The target is a PH domain-containing protein from Micromonospora.

Target sequence: MRATNPTTRNRWLASLSVAAATVAGLAVPQQAQAAAGDVSYVLNHTNVRVCGSVRQIQCPDGLGANGVKGSVVGDQWDRTWCWRDGEWAGEPSTNRWFKITANTTAGWKTGWVSAAQVPIQAFVPWCSSWN

Starting minibinder: NEQKKEFAKYKEIFKKARDELGEAAAKRGGFSKEDKKLAKEINKKQSKVQKAFKPLTEEEEKKKQ

Backbone model:
């Protein structure tokens, strides 16, 4: 039970550093949490868009958006700012969208991704606009 | 106020659940079928709670600006 010694575990075992027997395996990637705040797991190839729509046309604000700012490169944990419901998309279908900042084919971009492409979603506040 | 404290309490609960799931997947080198199912359930519950705090969330956003 000297489980606190680092050599007994893989790199995350710090979860055991706590007698948090009630929450077995509680381990937070310390770096991701500290650096990014709220993060969501976003799938490779997810399109980061100007607003919550799969058509390249209309944000509700009338911005004539082109749609895709870039595609997520590799599965990644991305800083997530807020949520907003928009167009229904994905399989299974959802109208939930998240504003994230992600490494994409066009560099780092902040924009909107369908919740259907976000298997682990951050608990974040509502956004009052797509901007 | 009490609404803000309640929002923060739920945020912590869901963060712990999400982090635990992420750690389990990392140990395994990927997400299992059970992990994906659990993630969907967590996301569903989280979505409902987020909607319930929508007006408070909007006010908090304004305070940041």
């Amino acid at each position: 039970m000297r489980a606190t010694n680092p050599t007994t575990r893989n790199r995350w075992l710090a979860s055991l550093s706590v007698a948090a027997a009630t929450v077995a395996g509680l381990a937070v990637p310390q770096q991701a949490q500290a650096a990014a705040g709220d993060v969501s797991y976003v799938l490779n190839h997810t399109n980061v868009r100007v607003c919550g729509s799969v058509r390249q046309i209309q944000c509700p604000d009338g911005l004539g958006a082109n749609g895709v700012k870039g595609s997520v490169v590799g599965d990644q944990w991305d800083r997530t700012w807020c949520w907003r419901d928009g167009e229904w998309a994905g399989e299974p279908s959802t109208n939930r969208w998240f504003k994230i900042t992600a490494n994409t084919t066009a560099g780092w971009k902040t924009g909107w991704v369908s919740a259907a492409q976000v298997p682990i979603q951050a608990f974040v506040p509502w956004c009052s606009s797509w901007n | 106020n009490e609404q803000k404290k309640e929002f923060a309490k739920y945020k912590e609960i869901f963060k712990k659940a999400r982090d635990e799931l992420g750690e389990a997947a990392a140990k395994r080198g990927g997400f299992s079928k059970e992990d994906k199912k659990l993630a969907k359930e967590i996301n569903k519950k989280q979505s409902k709670v987020q909607k319930a705090f929508k007006p408070l969330t909007e006010e908090e956003e304004k305070k940041k600006q």

All structures and binding outcomes here are computational predictions, and none comes from an experiment.

Is predicted binding better after F7M and E61Y, or not?

Prediction: Not. It's worse, so the starting design remains the incumbent, the best so far, on which each mutant is built. In the binder's first helix, Met7 lies against the target's Phe123 and Pro125, as Phe7 did. In the second, Tyr61 loses Glu61's faint touch on target Trp126. The binder shifts, but the contacts single out neither mutation.

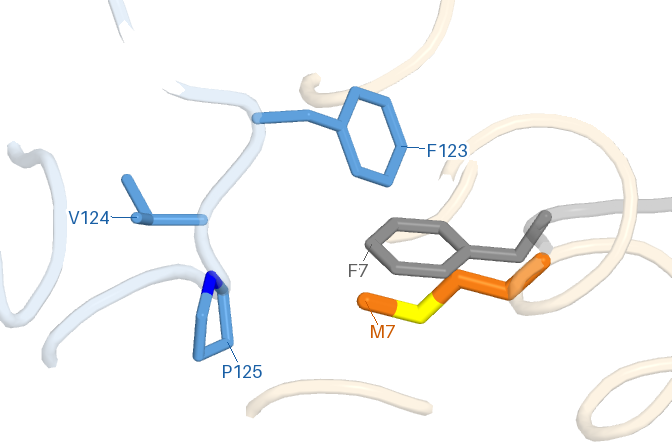
F7M beside target Phe123, Val124 and Pro125, with the old side chain gray, the new one orange and target residues blue. Only one of the repeated predictions is pictured each time, with dashes for its possible hydrogen bonds; a bond that most other predictions lack is treated as absent in the text.

Is the K11Y mutant a stronger or weaker predicted binder than the incumbent?

Prediction: Far weaker. In the first helix, Lys11 forms a salt bridge with target Asp38 and leans on target Phe123. With tyrosine there, the binder cannot be placed reliably. The charge is gone, but the trouble may instead be a bulky ring crowding Phe123.

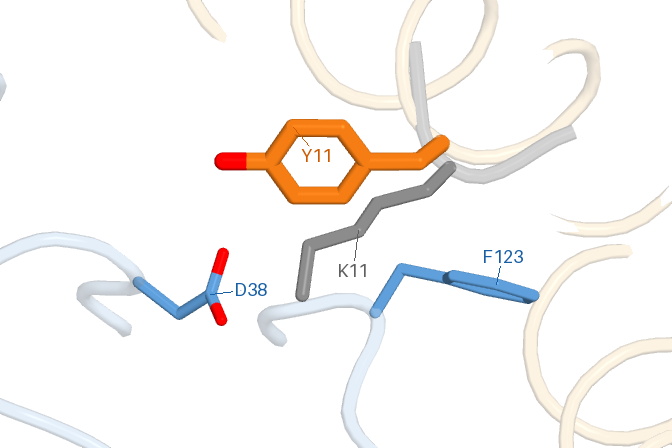
K11Y overlaid on the earlier pose, near target Asp38 and Phe123.

Do F14K, D19Y and Q50Y improve modelled binding, or are they a liability?

Prediction: They are a severe liability, leaving no dependable binding mode. The binder's Phe14 and Gln50 both rest on target Phe123, and Gln50 also meets target Trp83 and hydrogen-bonds to the Val124 backbone. Binder Asp19 has no lasting contact, so the other two mutations are likelier causes.

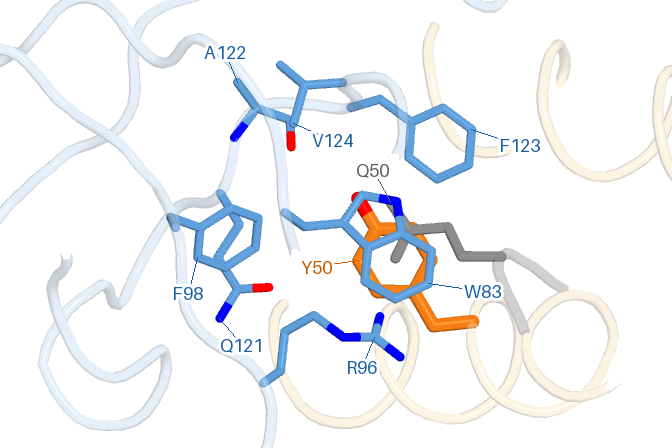
Q50Y among target Trp83, Arg96, Phe123 and Val124.

Would you expect the E23Y, V49F and T57I mutant to bind more tightly or more loosely than the incumbent?

Prediction: Much more loosely, with no clear placement. In the incumbent, Glu23 grazes target Trp12 and Ser15, Val49 sits against target Phe123, and Thr57 meets target Pro125 and Trp126. Phenylalanine may be too large for position 49, though it is not tested alone.

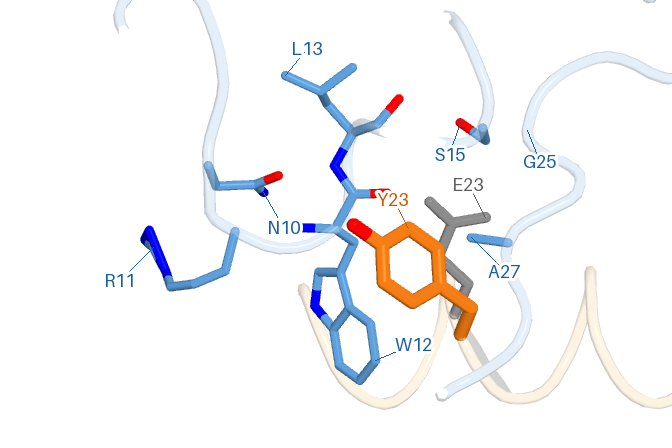
E23Y overlaid on the earlier pose, near target Trp12 and Ser15.

Is computed binding better after K11D, S47E and Q50N, or not?

Prediction: Not. It's far worse, and the binder's position becomes uncertain. Asp11 would put a negative charge near target Asp38, Glu47 replaces a serine that hydrogen-bonds to target Arg96, and Asn50 may be too short to reach the target's Val124 backbone. Any of these could contribute.

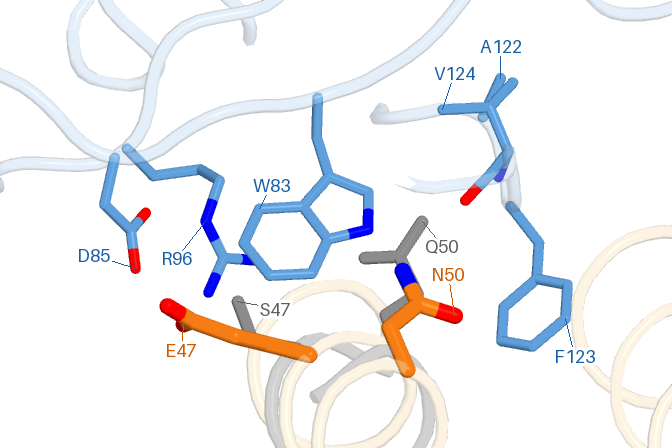
Q50N and S47E overlaid on the earlier pose, near target Trp83, Arg96 and Val124.

Is the Y10L and F31I mutant predicted to be a stronger or weaker binder than the incumbent?

Prediction: Weaker. Binder Leu10 loses tyrosine's contact with target Phe123, while Ile31, in the binder's loop, still meets target Tyr41 and Ile120. As the binder moves, its Ala39 reaches Ile120 and its Gln46 loses a hydrogen bond to the target's Ala122 backbone. Thinner cover around Phe123 may be the cost.

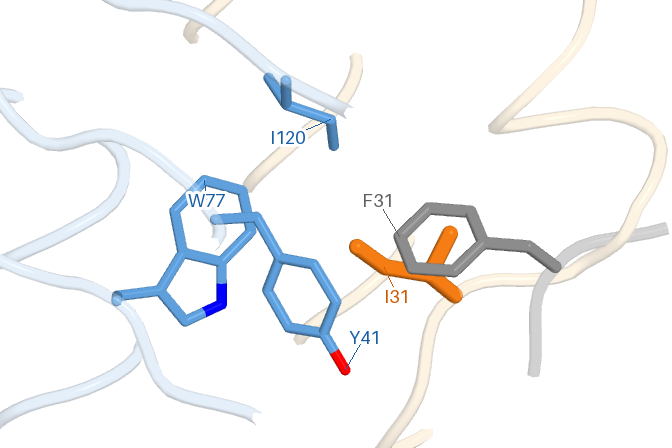
F31I beside target Tyr41, Trp77 and Ile120.

Does F7W improve predicted binding, or is it a liability?

Prediction: It improves binding, and this mutant becomes the incumbent. Binder Trp7 keeps the contacts with target Phe123 and Pro125 and adds Val124. The larger ring plausibly covers more of this nonpolar loop, outweighing a shift that takes binder Thr57 off Pro125.

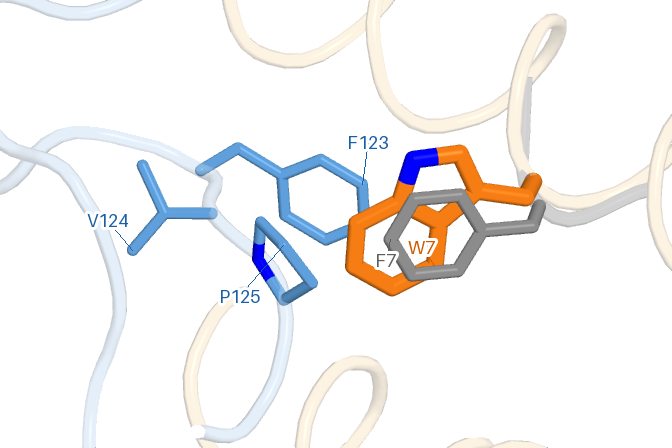
F7W by target Phe123, Val124 and Pro125, with the old binder laid onto the new pose.

Could you say whether the K45A mutant is expected to bind more tightly or more loosely than the incumbent?

Prediction: Neither; it binds about as well and is not kept. In the second helix, Lys45 has no regular partner, and Ala45 only skims target Arg9. A shift brings binder Leu38 to target Leu16 and binder Glu61 to target Ser128, without evident benefit.

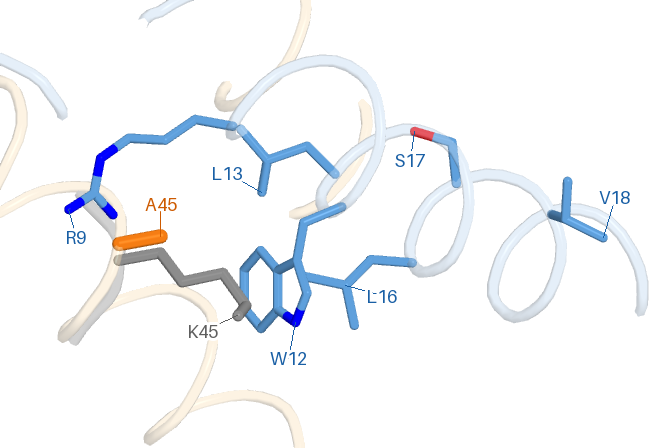
K45A near target Arg9, Trp12 and Leu16.

Is modelled binding better after K27Q and K45R, or not?

Prediction: Not better; essentially unchanged, so the incumbent stays. The pose moves, but neither binder position holds on to the target before or after, which may explain the tolerance.

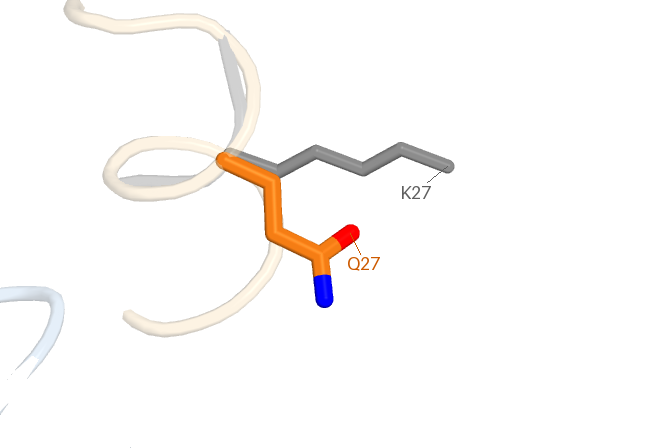
K27Q, with the old binder laid onto the new pose and no target residue close enough to draw.

Is the L38K and T57E mutant a stronger or weaker predicted binder than the incumbent?

Prediction: Stronger, and both second-helix mutations carry forward. The incumbent's Thr57 has no stable contact, whereas Glu57 lies against target Pro125 and hydrogen-bonds to the Trp126 backbone. Position 38 stays free of the target, so glutamate's longer reach is the likelier, though unproven, explanation. The binder also shifts, drawing its Arg18 off target Ala122.

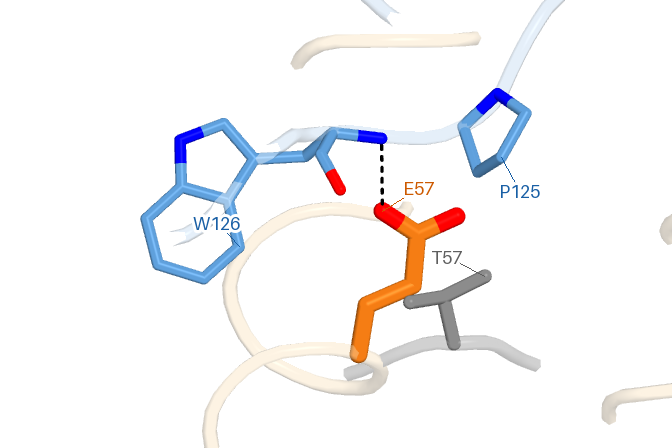
T57E beside target Pro125 and Trp126.

Do L21M, G22W and A39Y improve computed binding, or are they a liability?

Prediction: They are a major liability, and no convincing complex emerges. The original residues only brush the target: Leu21 at its Trp12 and Ile120, Gly22 at its Trp12 and Leu16, and Ala39 at its Pro119 and Ile120. Large rings may not fit where glycine and alanine sit.

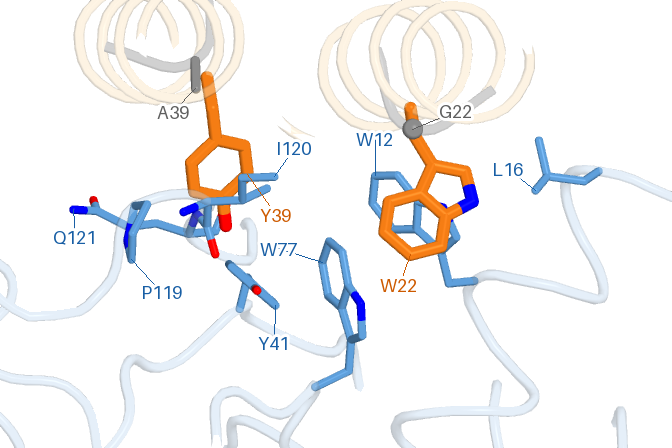
A39Y and G22W overlaid on the earlier pose, near target Trp12, Trp77, Pro119 and Ile120.

Would you expect the A39E mutant to bind more tightly or more loosely than the incumbent?

Prediction: Far more loosely, unfortunately, with no trustworthy pose. Binder Ala39 lightly touches target Pro119 and Ile120. Glutamate brings bulk and charge to that nonpolar spot, and either could disrupt the fit.

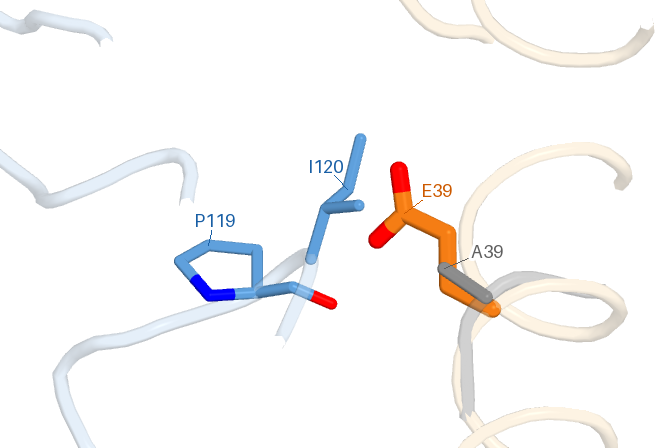
A39E overlaid on the earlier pose, beside target Pro119 and Ile120.

Is predicted binding better after E23L, or not?

Prediction: Not better; about the same, and the incumbent stands. Binder Glu23 just reaches target Trp12, and in the shifted pose Leu23 finds no consistent partner for its hydrophobic side chain.

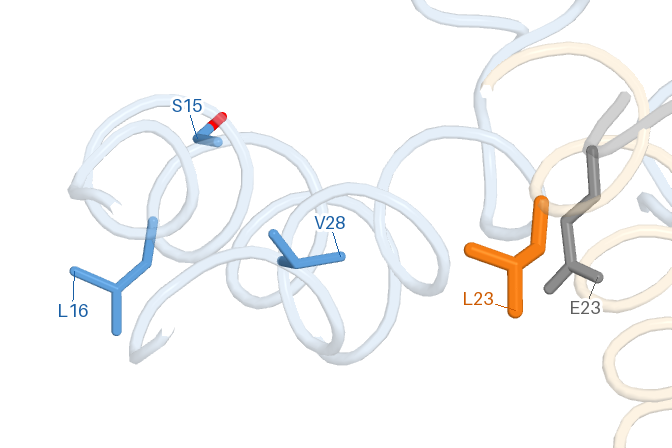
E23L near target Ser15, Leu16 and Val28.

Is the W7M and K54L mutant modelled as a stronger or weaker binder than the incumbent?

Prediction: Weaker. Binder Met7 keeps target Phe123 but gives up Val124 and Pro125, while binder Leu54 meets target Trp83 and Trp126 as lysine did. The binder moves, and its Tyr10 leaves Phe123. Reduced packing on this loop probably outweighs two gains: a hydrogen bond from Gln46 to the target's Ala122 backbone and a salt bridge from Lys51 to target Asp85.

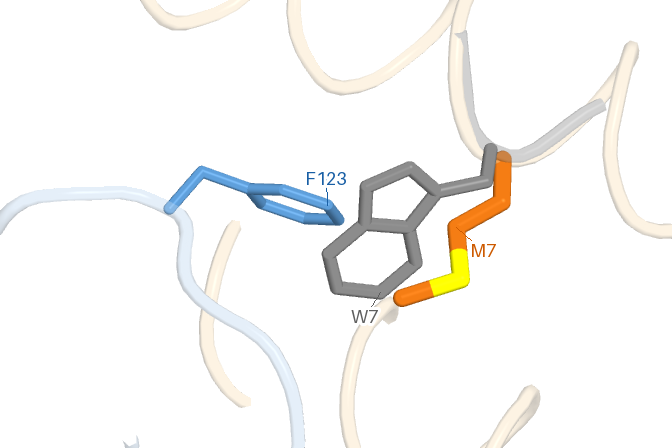
W7M by target Phe123, with the old binder laid onto the new pose.

Do D19E and V49I improve predicted binding, or are they a liability?

Prediction: Neither; the pair is neutral and is not kept. Ile49 preserves valine's contact with target Phe123, and Glu19 edges up to target Ala35 and Ala36. The shifted binder sets Lys15, Arg18 and Leu21 against target Ala36, Ala122 and Ile120, respectively, yet gains no advantage.

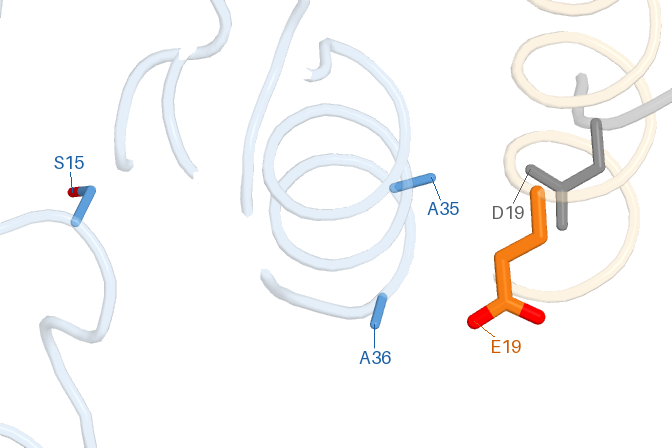
D19E near target Ser15, Ala35 and Ala36.

Could you tell me whether the K11S, G22V and E23A mutant is expected to bind more tightly or more loosely than the incumbent?

Prediction: More tightly, and all three first-helix mutations carry forward. In the shifted pose, Ser11 still touches target Phe123 but loses lysine's hydrogen bond to that residue's backbone and its salt bridge to target Asp38, so neither appears essential. Val22 trades glycine's glancing contacts for packing against target Trp77, and Ala23 makes no lasting contact. The new hydrophobic contact may help, but no mutation can be credited alone.

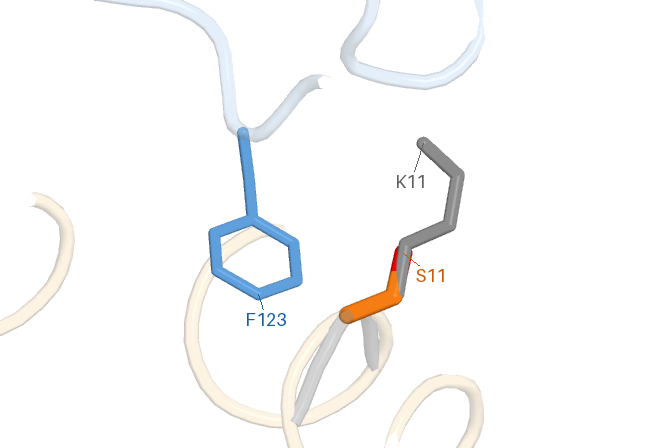
K11S by target Phe123, with the old binder laid onto the new pose.

Is computed binding better after Q46L, V49A and Q50R, or not?

Prediction: Not. It's far worse. All three binder positions still touch target Phe123, but Leu46 cannot make glutamine's hydrogen bond to the target's Gln121 backbone. Arg50 swaps hydrogen bonds with target Arg96 and Val124 for others with Gln121 and Ala122, and brings its positive charge close to Arg96. The binder shifts, and its Glu57 loses target Pro125 and Trp126. Repulsion and lost backbone bonds are plausible causes.

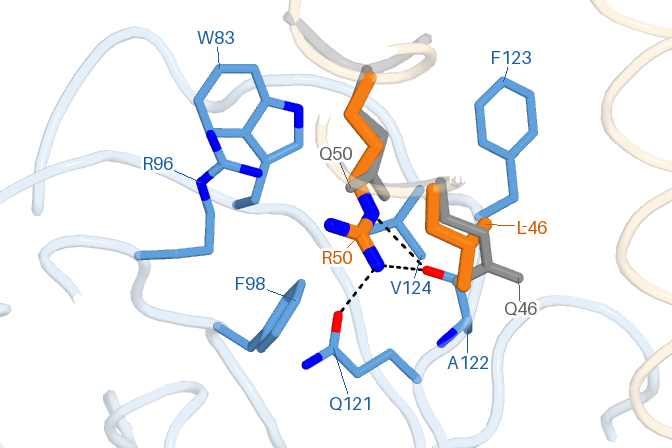
Q50R and Q46L near target Arg96, Gln121 and Phe123, with the old binder laid onto the new pose.

Is the D19E mutant a stronger or weaker predicted binder than the incumbent?

Prediction: Neither, about on par with it, so Asp19 stays. The binder's aspartate has no steady partner, and the longer glutamate merely grazes target Ala36.

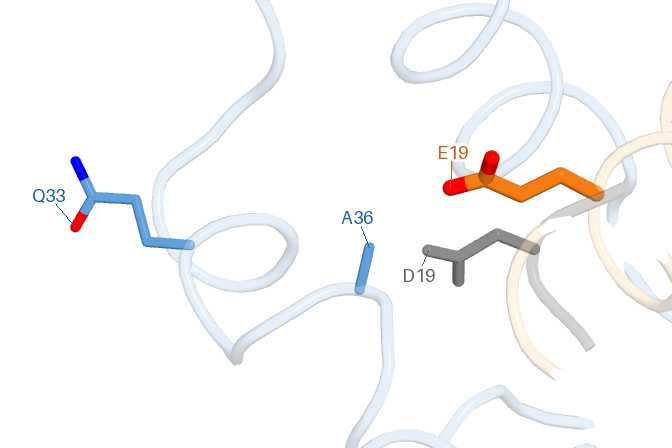
D19E near target Gln33 and Ala36.

The best design overall carries F7W, K11S, G22V, E23A, L38K and T57E. It is predicted to bind far better than the starting design, with a confidently modelled interface.

Final sequence: NEQKKEWAKYSEIFKKARDELVAAAAKRGGFSKEDKKKAKEINKKQSKVQKAFKPLEEEEEKKKQ

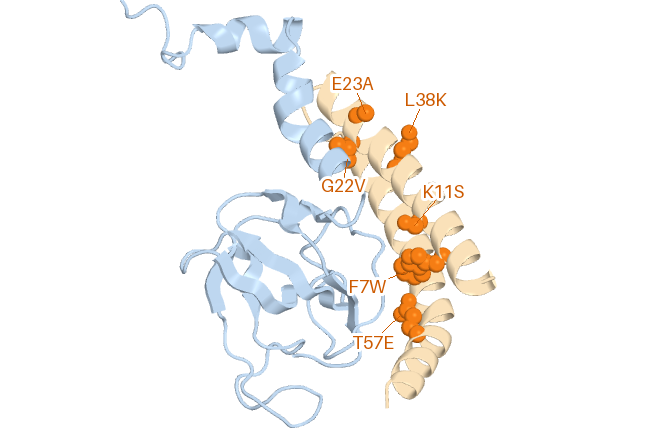
The whole final complex, with the target pale blue, the binder pale orange and side chains that differ from the start as orange spheres.

The predictions favor a binder that encloses the target's loop around Phe123. That means aromatic side chains at binder positions 7, 10 and 14, with tryptophan at 7 the one gain shown in isolation, and valine or isoleucine at 49. They also favor keeping the binder's Asn43, Gln46 and Gln50, whose amides suit hydrogen bonding to the loop's backbone, along with Ser47 by target Arg96.

Around that core, the favored design sets Phe31 on target Tyr41 and Ile120, and Lys54 on target Trp83 and Trp126. It also has a small Ser11, a hydrophobic Val22 on target Trp77 and a long, polar Glu57 reaching the Trp126 backbone, although each of these arrives with other mutations.

The predictions disfavor tyrosine at binder position 11 and glutamate at 39. Less directly, they warn against methionine at 7, large rings at 22, 39 or 49, and replacing Gln50, including with a positive charge beside target Arg96. Modest changes at binder positions 19, 23, 27 and 45 appear to make little difference.